# Fitting a nanobody to a helical face of a bacteriophage protein

The surface this nanobody covers is a mostly helical face of a bacteriophage protein from Burkholderiaceae, where nonpolar side chains lie among polar and charged ones. All structures and effects described here come from computation, and none was measured experimentally.

Target sequence: MLPNRLNSRIADVICQTIAEERSAADTTSPAWRERCEVAQVAMFTDSDRRIFLSSIAHRRGEAAANALEQSADALRTQAIFKLARKPS

Starting nanobody: QVQLQESGGGLVQPGGSLRLSCAASGRTLSVYPSSWFRQAPGKEREFVATAFLFDDIAFYADSVQGRFTVSRDNAKNTVYLQMNSLKPEDTAVYYCAIGDSITDDSSSNYWGQGTQVTVSS

The predicted pose of the binder on its target:
Amino acid sequence: MLPNRLNSRIADVICQTIAEERSAADTTSPAWRERCEVAQVAMFTDSDRRIFLSSIAHRRGEAAANALEQSADALRTQAIFKLARKPS
Amino acid sequence: QVQLQESGGGLVQPGGSLRLSCAASGRTLSVYPSSWFRQAPGKEREFVATAFLFDDIAFYADSVQGRFTVSRDNAKNTVYLQMNSLKPEDTAVYYCAIGDSITDDSSSNYWGQGTQVTVSS
């Protein structure tokens, strides 16, 4: 089975984005840890994402899990738009 | 393409420790998150831990927080899961996965074969 090139490229864009943000971030801050958590969720498969977010909902409440998912979806959508603009 | 080899499982008494290893070949682990999942017989797979892109960033399931530590050795292209204070409920097959494939269906070939951990007195 061949890997899905688009999904692999989306993960690459997300990883590059986070690495670039790191160079200007306060990496000791809770905000930076949250940003990395958003990126991790954006890269999980749908089933793994559900498992992870269920744990967040139990520990921090459903509102926190929903906000995290929305942020991850935004990051994933941003990565898709970046790929759509690049020549292949 | 990517080959993963998990090792370090075994039989251990409650309160004991084990260190699992996940060695990769064919791909460099340092550019992607690497995750540990586990599955007990008759149960759904559950998330255990992620070693994120940066050595100082890791994520853990609530059930293992404070007892398990994930780390990586980029020179050896290997991810570790240090499991301390083990409990019978940690009994499962442990799998590592590379996060360079997001899709459920096409990413199954990035799973290792698993290593059995049994915690029993």
């Amino acid at each position: 089975m061949l890997p899905n090139r688009l999904n692999s490229r989306i993960a690459d864009v997300i990883c590059q984005t986070i690495a670039e943000e790191r160079s200007a971030a306060d990496t000791t801050s809770p905000a930076w840890r949250e940003r990395c958590e958003v990126a991790q969720v954006a890269m999980f498969t749908d089933s793994d994402r559900r498992i992870f977010l269920s744990s967040i909902a139990h520990r921090r409440g459903e509102a926190a899990a929903n906000a995290l998912e929305q942020s991850a979806d935004a990051l994933r959508t941003q990565a898709i738009f970046k790929l759509a603009r690049k020549p292949s | 393409q990517v080959q993963l080899q998990e090792s370090g499982g075994g039989l251990v008494q409650p309160g004991g420790s084990l260190r699992l290893s996940c060695a990769a070949s064919g791909r460099t682990l340092s550019v992607y998150p690497s995750s540990w999942f586990r599955q007990a017989p008759g149960k759904e797979r559950e998330f255990v831990a992620t070693a994120f892109l940066f050595d100082d960033i890791a994520f853990y399931a609530d059930s293992v927080q404070g007892r398990f530590t994930v780390s990586r050795d980029n020179a050896k292209n290997t991810v570790y899961l240090q499991m301390n204070s083990l409990k019978p409920e940690d009994t499962a097959v442990y799998y590592c996965a590379i996060g360079d494939s997001i899709t459920d269906d096409s990413s199954s070939n990035y799973w290792g074969q698993g290593t059995q951990v049994t915690v029993s007195s």

Numbering is sequential along each chain and follows no antibody scheme. Every edit is in the binder, and each mutant is compared with the parent sequence, meaning the best design so far.

## Mutant 1: T50V+A58E

In CDR2, T50 rests against target Q40, and A58 makes a backbone hydrogen bond to target R33. Does T50V+A58E weaken or strengthen the predicted grip?

Result: It weakens it. No reliable pose emerges. Losing a hydroxyl beside target Q40 or adding a charge may be responsible, but the two cannot be separated.

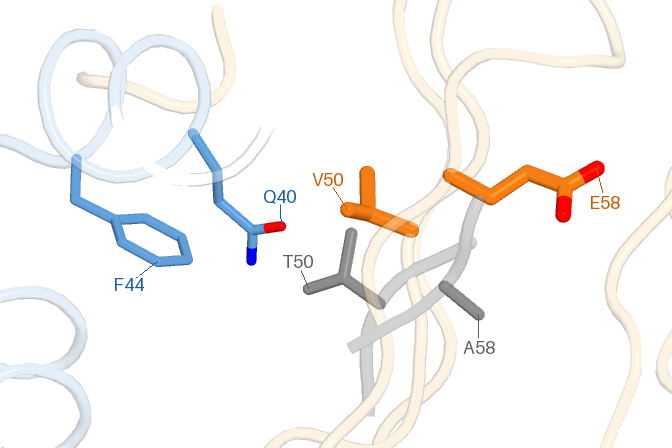
T50V+A58E near target Q40 and F44, with old side chains gray, new ones orange and target residues blue. These views use one predicted model apiece and draw its polar contacts as dashes; the text counts only contacts that most of the models share.

## Mutant 2: I57V+S101G

I57 in CDR2 lies against target R33 and C36, while S101 in CDR3 grazes target T45. Is I57V+S101G predicted to bind better than, worse than or the same as the parent sequence?

Result: Better, and both edits carry forward. V57 keeps only target C36, and G101 has no stable contact, so the contacts do not explain the gain.

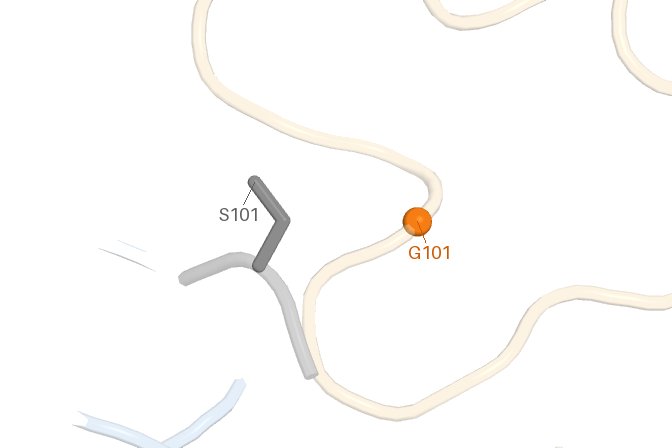
S101G, with the old binder laid onto the new pose and no target residue near enough to draw.

## Mutant 3: T50I+F54S

In CDR2, T50 now brushes target Q40 and F44, while F54 nestles among target I18, A19, R22, W32 and C36. How does predicted affinity change with T50I+F54S?

Result: Predicted affinity falls sharply. The binder cannot be placed with confidence. Serine probably leaves the largely nonpolar pocket unfilled, though T50I may also contribute.

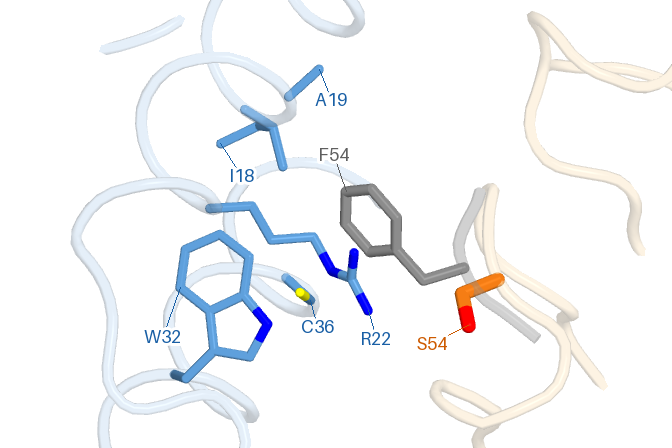
F54S laid onto the earlier pose, with target I18, A19, R22, W32 and C36.

## Mutant 4: F52V+F54Y

F52 in CDR2 covers target C36, A39, Q40 and M43, next to the pocket that holds F54. Does F52V+F54Y loosen or tighten the modelled grip?

Result: It loosens it greatly. The pose is uncertain. Valine covers less surface than a ring and tyrosine brings a hydroxyl to the pocket, so either could spoil the fit.

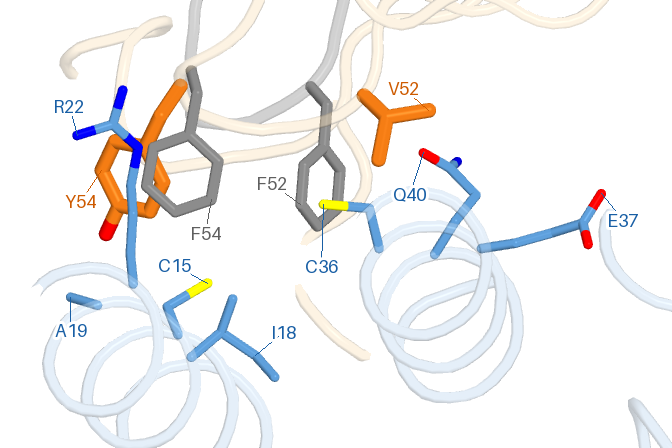
F52V+F54Y, with target residues including I18, R22, C36 and Q40.

## Mutant 5: Y32E+L53M

Y32 in CDR1 hydrogen-bonds to target D12 and touches target A11 and C15; L53 in CDR2 also meets that cysteine. Is Y32E+L53M expected to bind better, worse or the same?

Result: Far worse. There is no dependable pose, but a glutamate near target D12 would plausibly be repelled. The methionine's share is unknown.

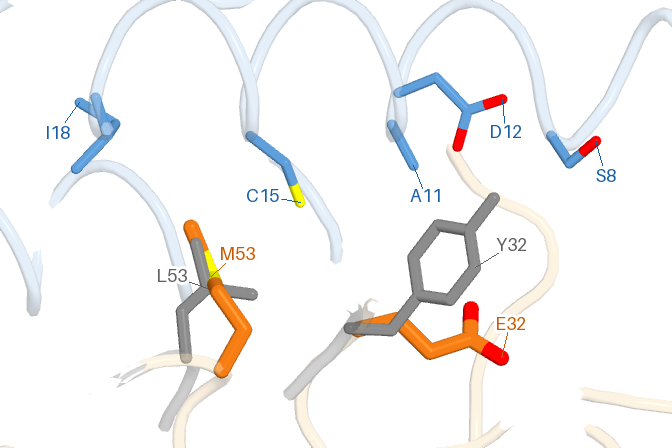
Y32E+L53M, with target S8, A11, D12, C15 and I18.

## Mutant 6: S35M

S35 in CDR1 sits against target F44. What happens to predicted affinity with S35M?

Result: Predicted affinity drops steeply. This edit alone leaves the binder without a convincing placement, suggesting too little room for a long side chain.

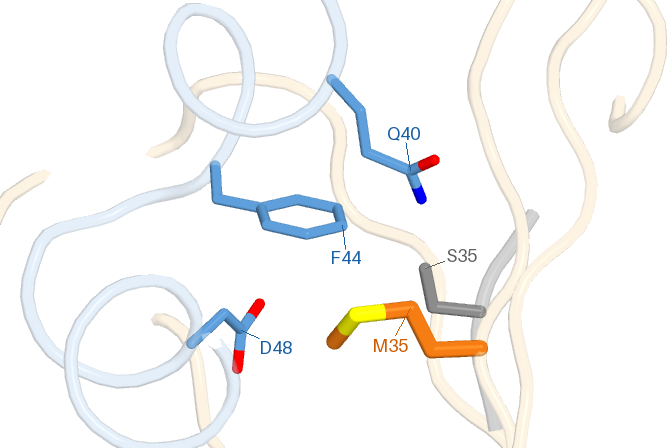
S35M, with target Q40, F44 and D48.

## Mutant 7: F52W+L53F

In CDR2, F52 lies over target C36, A39, Q40 and M43, and L53 touches target C15. Does F52W+L53F weaken or strengthen the predicted hold?

Result: It weakens it. Both larger residues keep the same partners, but binder F54 loses target C36, and the salt bridge to target R22 passes from binder D56 to D55. The added bulk seems to shift the loop.

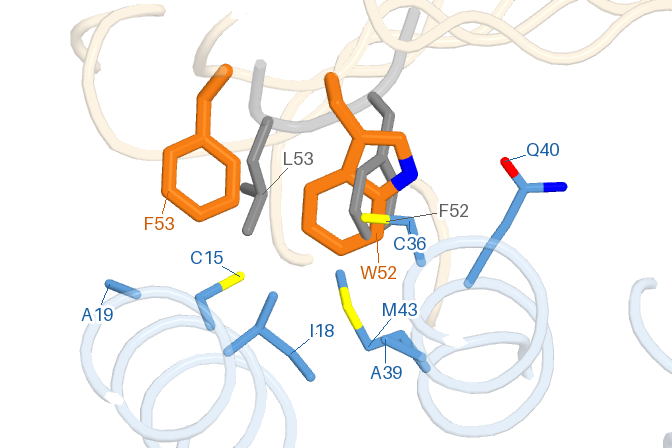
F52W+L53F, with target residues including C15, C36, A39, Q40 and M43.

## Mutant 8: D100N+D104S

In CDR3, D100 skims target N7, A11 and M43, and D104 has no lasting contact. Is predicted binding better, worse or the same with D100N+D104S?

Result: Much worse. No trustworthy pose is found, which such faint contacts do not explain. One or both aspartates might help shape the loop.

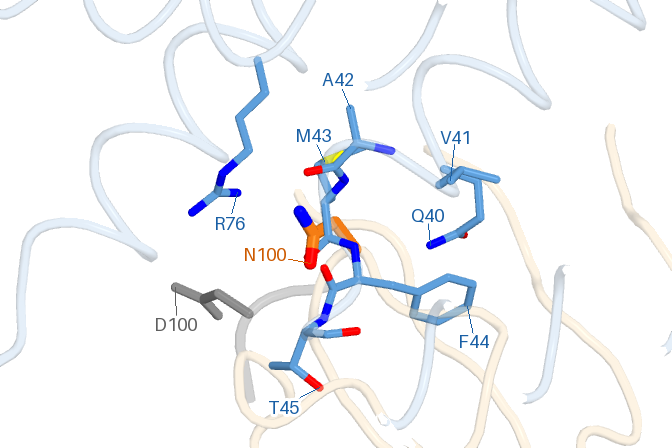
D100N laid onto the earlier pose, with target residues including Q40, M43, F44 and R76.

## Mutant 9: F52I+D100S

F52 in CDR2 presses on target C36, A39, Q40 and M43, while D100 in CDR3 only just reaches target N7, A11 and M43. How does predicted affinity respond to F52I+D100S?

Result: It falls a long way. The placement is unreliable. Isoleucine is nonpolar but may not substitute for a flat ring, and losing the aspartate could also matter.

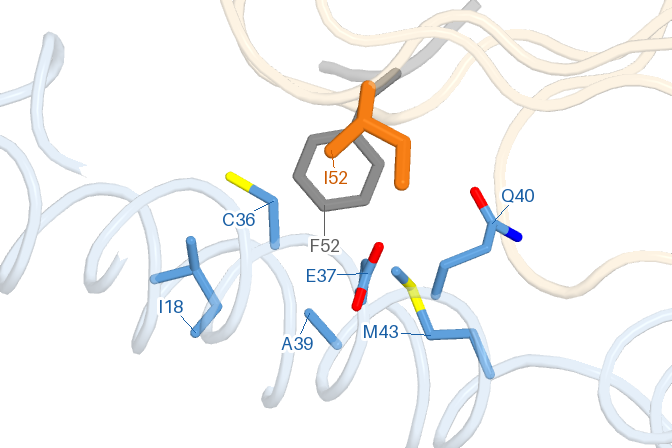
F52I, with target I18, C36, E37, A39, Q40 and M43.

## Mutant 10: Y32F+F52S

Y32 in CDR1 meets target A11 and C15 and hydrogen-bonds to target D12; F52 in CDR2 spans the target helix from C36 to M43. Does Y32F+F52S strengthen or weaken the computed grip?

Result: It weakens it severely. No clear pose remains. The edits remove a hydrogen-bonding hydroxyl and a broad nonpolar surface, and either loss could be costly.

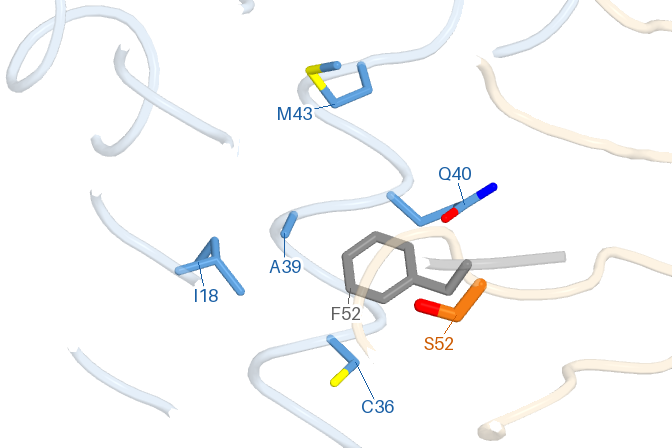
F52S, with target I18, C36, A39, Q40 and M43.

## Mutant 11: D105E

D105 in CDR3 makes no consistent contact with the target. Is D105E predicted to bind better, worse or the same?

Result: Better, and D105E joins the parent sequence. E105 has no regular partner in this model either, but binder T50 gains a hydrogen bond to target Q40. The longer side chain may act indirectly, by changing how the binder settles.

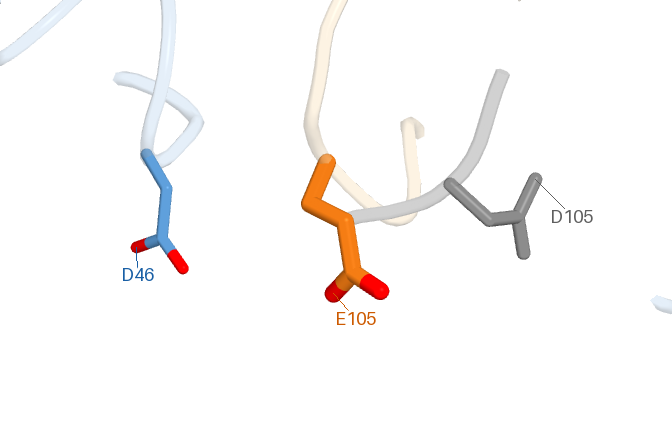
D105E, with target D46.

## Mutant 12: G101S

G101 in CDR3 lightly brushes target N4, N7, S8, A11 and M43. What does G101S, which restores the starting residue, do to predicted affinity?

Result: Predicted affinity falls sharply. S101 finds no stable partner, binder T50 loses its hydrogen bond to target Q40, and binder I102 leaves target S8. This isolates the value of glycine, which probably allows a close approach or a backbone shape that serine disfavors.

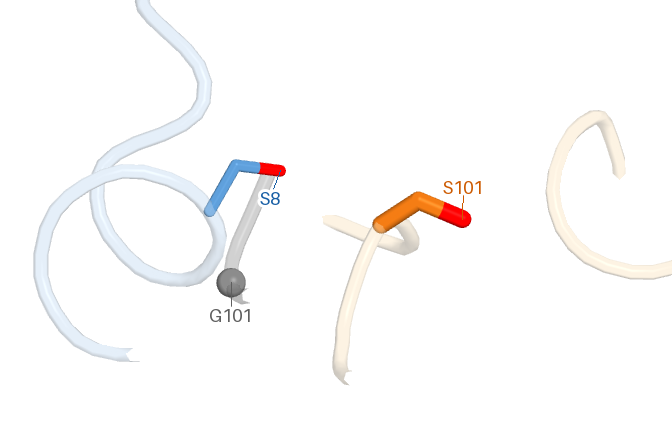
G101S near target S8, with the old binder laid onto the new pose.

## Mutant 13: Y32H+F54G

Y32 in CDR1 hydrogen-bonds to target D12 and touches target C15, while F54 in CDR2 fills the pocket around target I18 and W32. Does Y32H+F54G loosen or tighten the predicted grip?

Result: It loosens it greatly. H32 hardly reaches its two partners, and G54 holds nothing. Binder L53 gains target I18 and binder D100 hydrogen-bonds to target S8, while binder S35 loses target F44. The new contacts apparently cannot replace those lost.

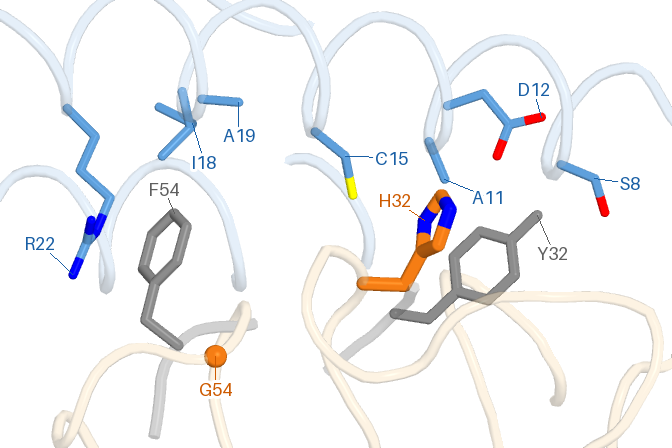
Y32H+F54G, with target residues including D12, C15, I18, A19 and R22.

## Mutant 14: A97R+T103D

In CDR3, A97 makes glancing contact with target D48, as T103 does with target T45. Is A97R+T103D expected to bind better, worse or the same?

Result: Far better, and both edits carry forward. R97 lies against target D48 and forms a salt bridge with it, while D103 still only grazes target T45. Binder W111 gains target I51, although binder S35, F52 and I102 lose target F44, M43 and S8, respectively. The new charge pair is a plausible cause, but neither edit is tested alone.

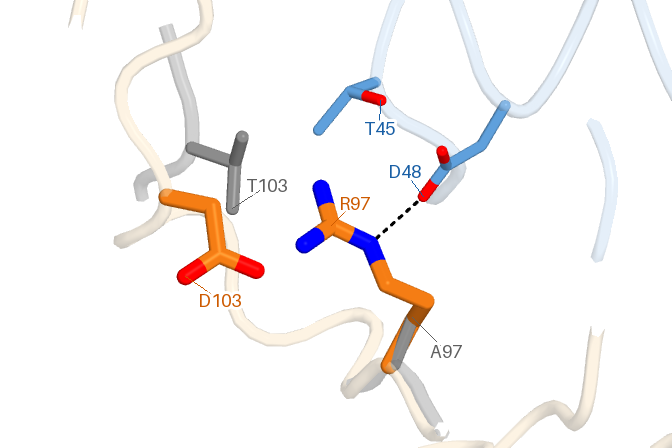
A97R+T103D, with target T45 and D48.

## Mutant 15: F54Y+G99D

F54 in CDR2 contacts target I18, A19, R22, W32 and C36, and G99 in CDR3 skims target A11 and M43. How does predicted affinity change with F54Y+G99D?

Result: Predicted affinity holds about steady, and the parent sequence stays. Y54 retains only target R22. D99 hydrogen-bonds to target Q40 and touches target F44, but sits near the like charge of target D48. Other contacts shift, including loss of the hydrogen bond from binder T50 to target Q40. Gains and losses may roughly cancel.

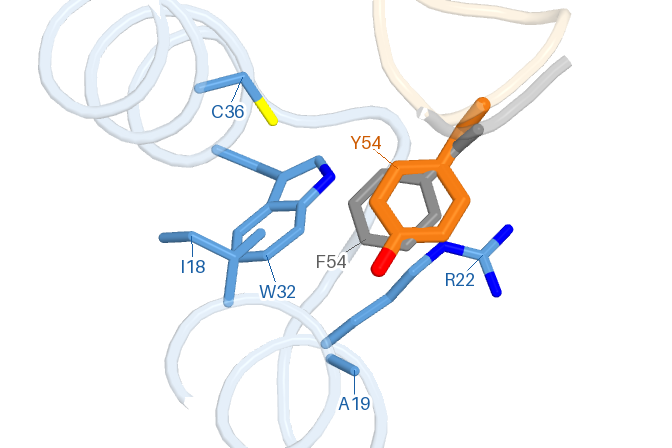
F54Y, with target I18, A19, R22, W32 and C36.

## Mutant 16: F54Y+F59L

In CDR2, F54 occupies its pocket and F59 lies along target R33, C36, E37 and Q40. Does F54Y+F59L weaken or strengthen the modelled hold?

Result: It weakens it greatly. Y54 again keeps only target R22, and L59 touches target E37 and F52. The binder's own F52 loses target I18, and binder Y60 loses its backbone hydrogen bond to target R59. Disturbing both rings probably unseats much of CDR2.

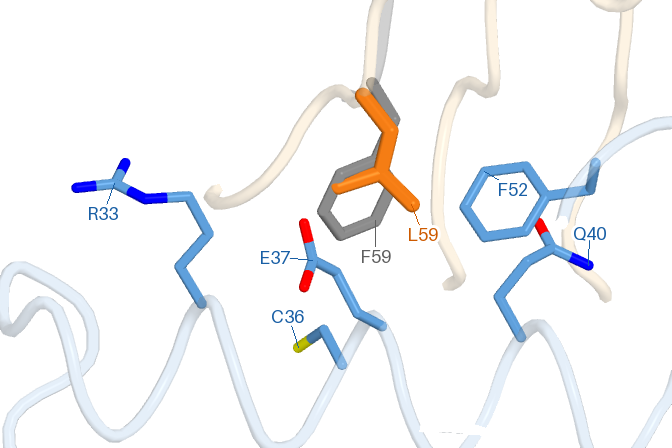
F59L, with target R33, C36, E37, Q40 and F52.

## Mutant 17: L53A+G101S

L53 in CDR2 rests on target C15, and G101 in CDR3 grazes target N4, N7, S8 and A11. Is predicted binding better, worse or the same with L53A+G101S?

Result: Far worse. Neither new residue keeps a stable contact, binder F54 loses target C36, and binder D56 loses its salt bridge to target R22. G101S is damaging alone in mutant 12, so the cost of shortening the leucine is unclear.

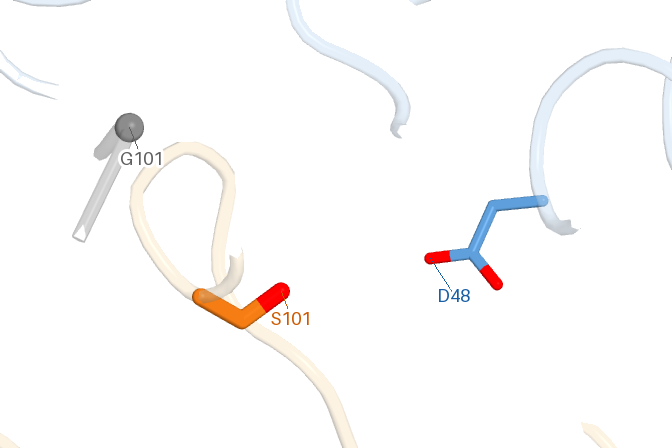
G101S near target D48, with the old binder laid onto the new pose.

## Mutant 18: P33L+Y110W

P33 in CDR1 touches target M43, and Y110 in CDR3 hydrogen-bonds to target T45, S47 and D48. What happens to predicted affinity with P33L+Y110W?

Result: Predicted affinity falls. L33 reaches target Q40, M43 and F44, but W110 has no lasting contact, and binder F37 and F52 lose target F44 and I18, respectively. Losing the tyrosine's hydrogen bonds likely outweighs the leucine's extra packing.

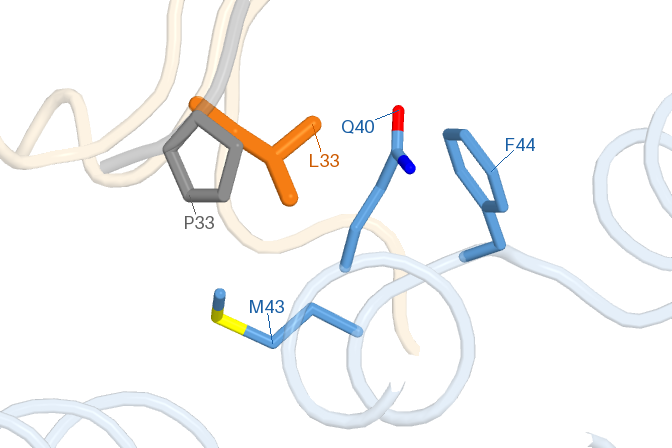
P33L, with target Q40, M43 and F44.

## The final design and what the target wants

The best design is mutant 14, which carries I57V+A97R+S101G+T103D+D105E and is predicted to bind far better than the start, with a confidently modelled interface.

Final sequence: QVQLQESGGGLVQPGGSLRLSCAASGRTLSVYPSSWFRQAPGKEREFVATAFLFDDVAFYADSVQGRFTVSRDNAKNTVYLQMNSLKPEDTAVYYCRIGDGIDDESSSNYWGQGTQVTVSS

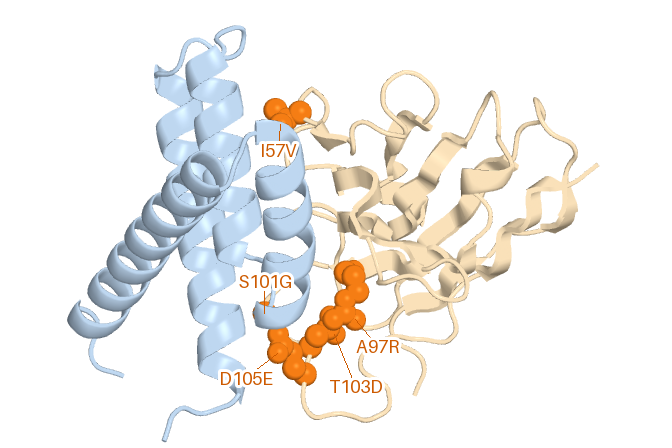
The whole final complex, with the target pale blue, the binder pale orange and side chains that differ from the start as orange spheres.

The predictions favor an aromatic CDR2, with phenylalanines at binder positions 52, 54 and 59 around target C36, and F54 reaching into the pocket by target I18 and W32. Framework residues F37, F47 and W111 extend this nonpolar cover over target F44, I51 and F52.

Around that core they favor matched polar partners: binder Y32 with target D12, binder T50 with target Q40, and binder D56 and D62 with target R22 and R59. In CDR3, R97 pairs with target D48, and Y110 hydrogen-bonds to the same patch. Single edits support glycine at 101 and glutamate at 105, which in the final model hydrogen-bonds to the backbone of target D46 and S47 despite the nearby like charge.

The clearest things to avoid are methionine at binder position 35 and serine at 101. Paired edits also argue, less directly, against shrinking the CDR2 rings, enlarging 52 and 53 together, or replacing Y32, D100 or Y110.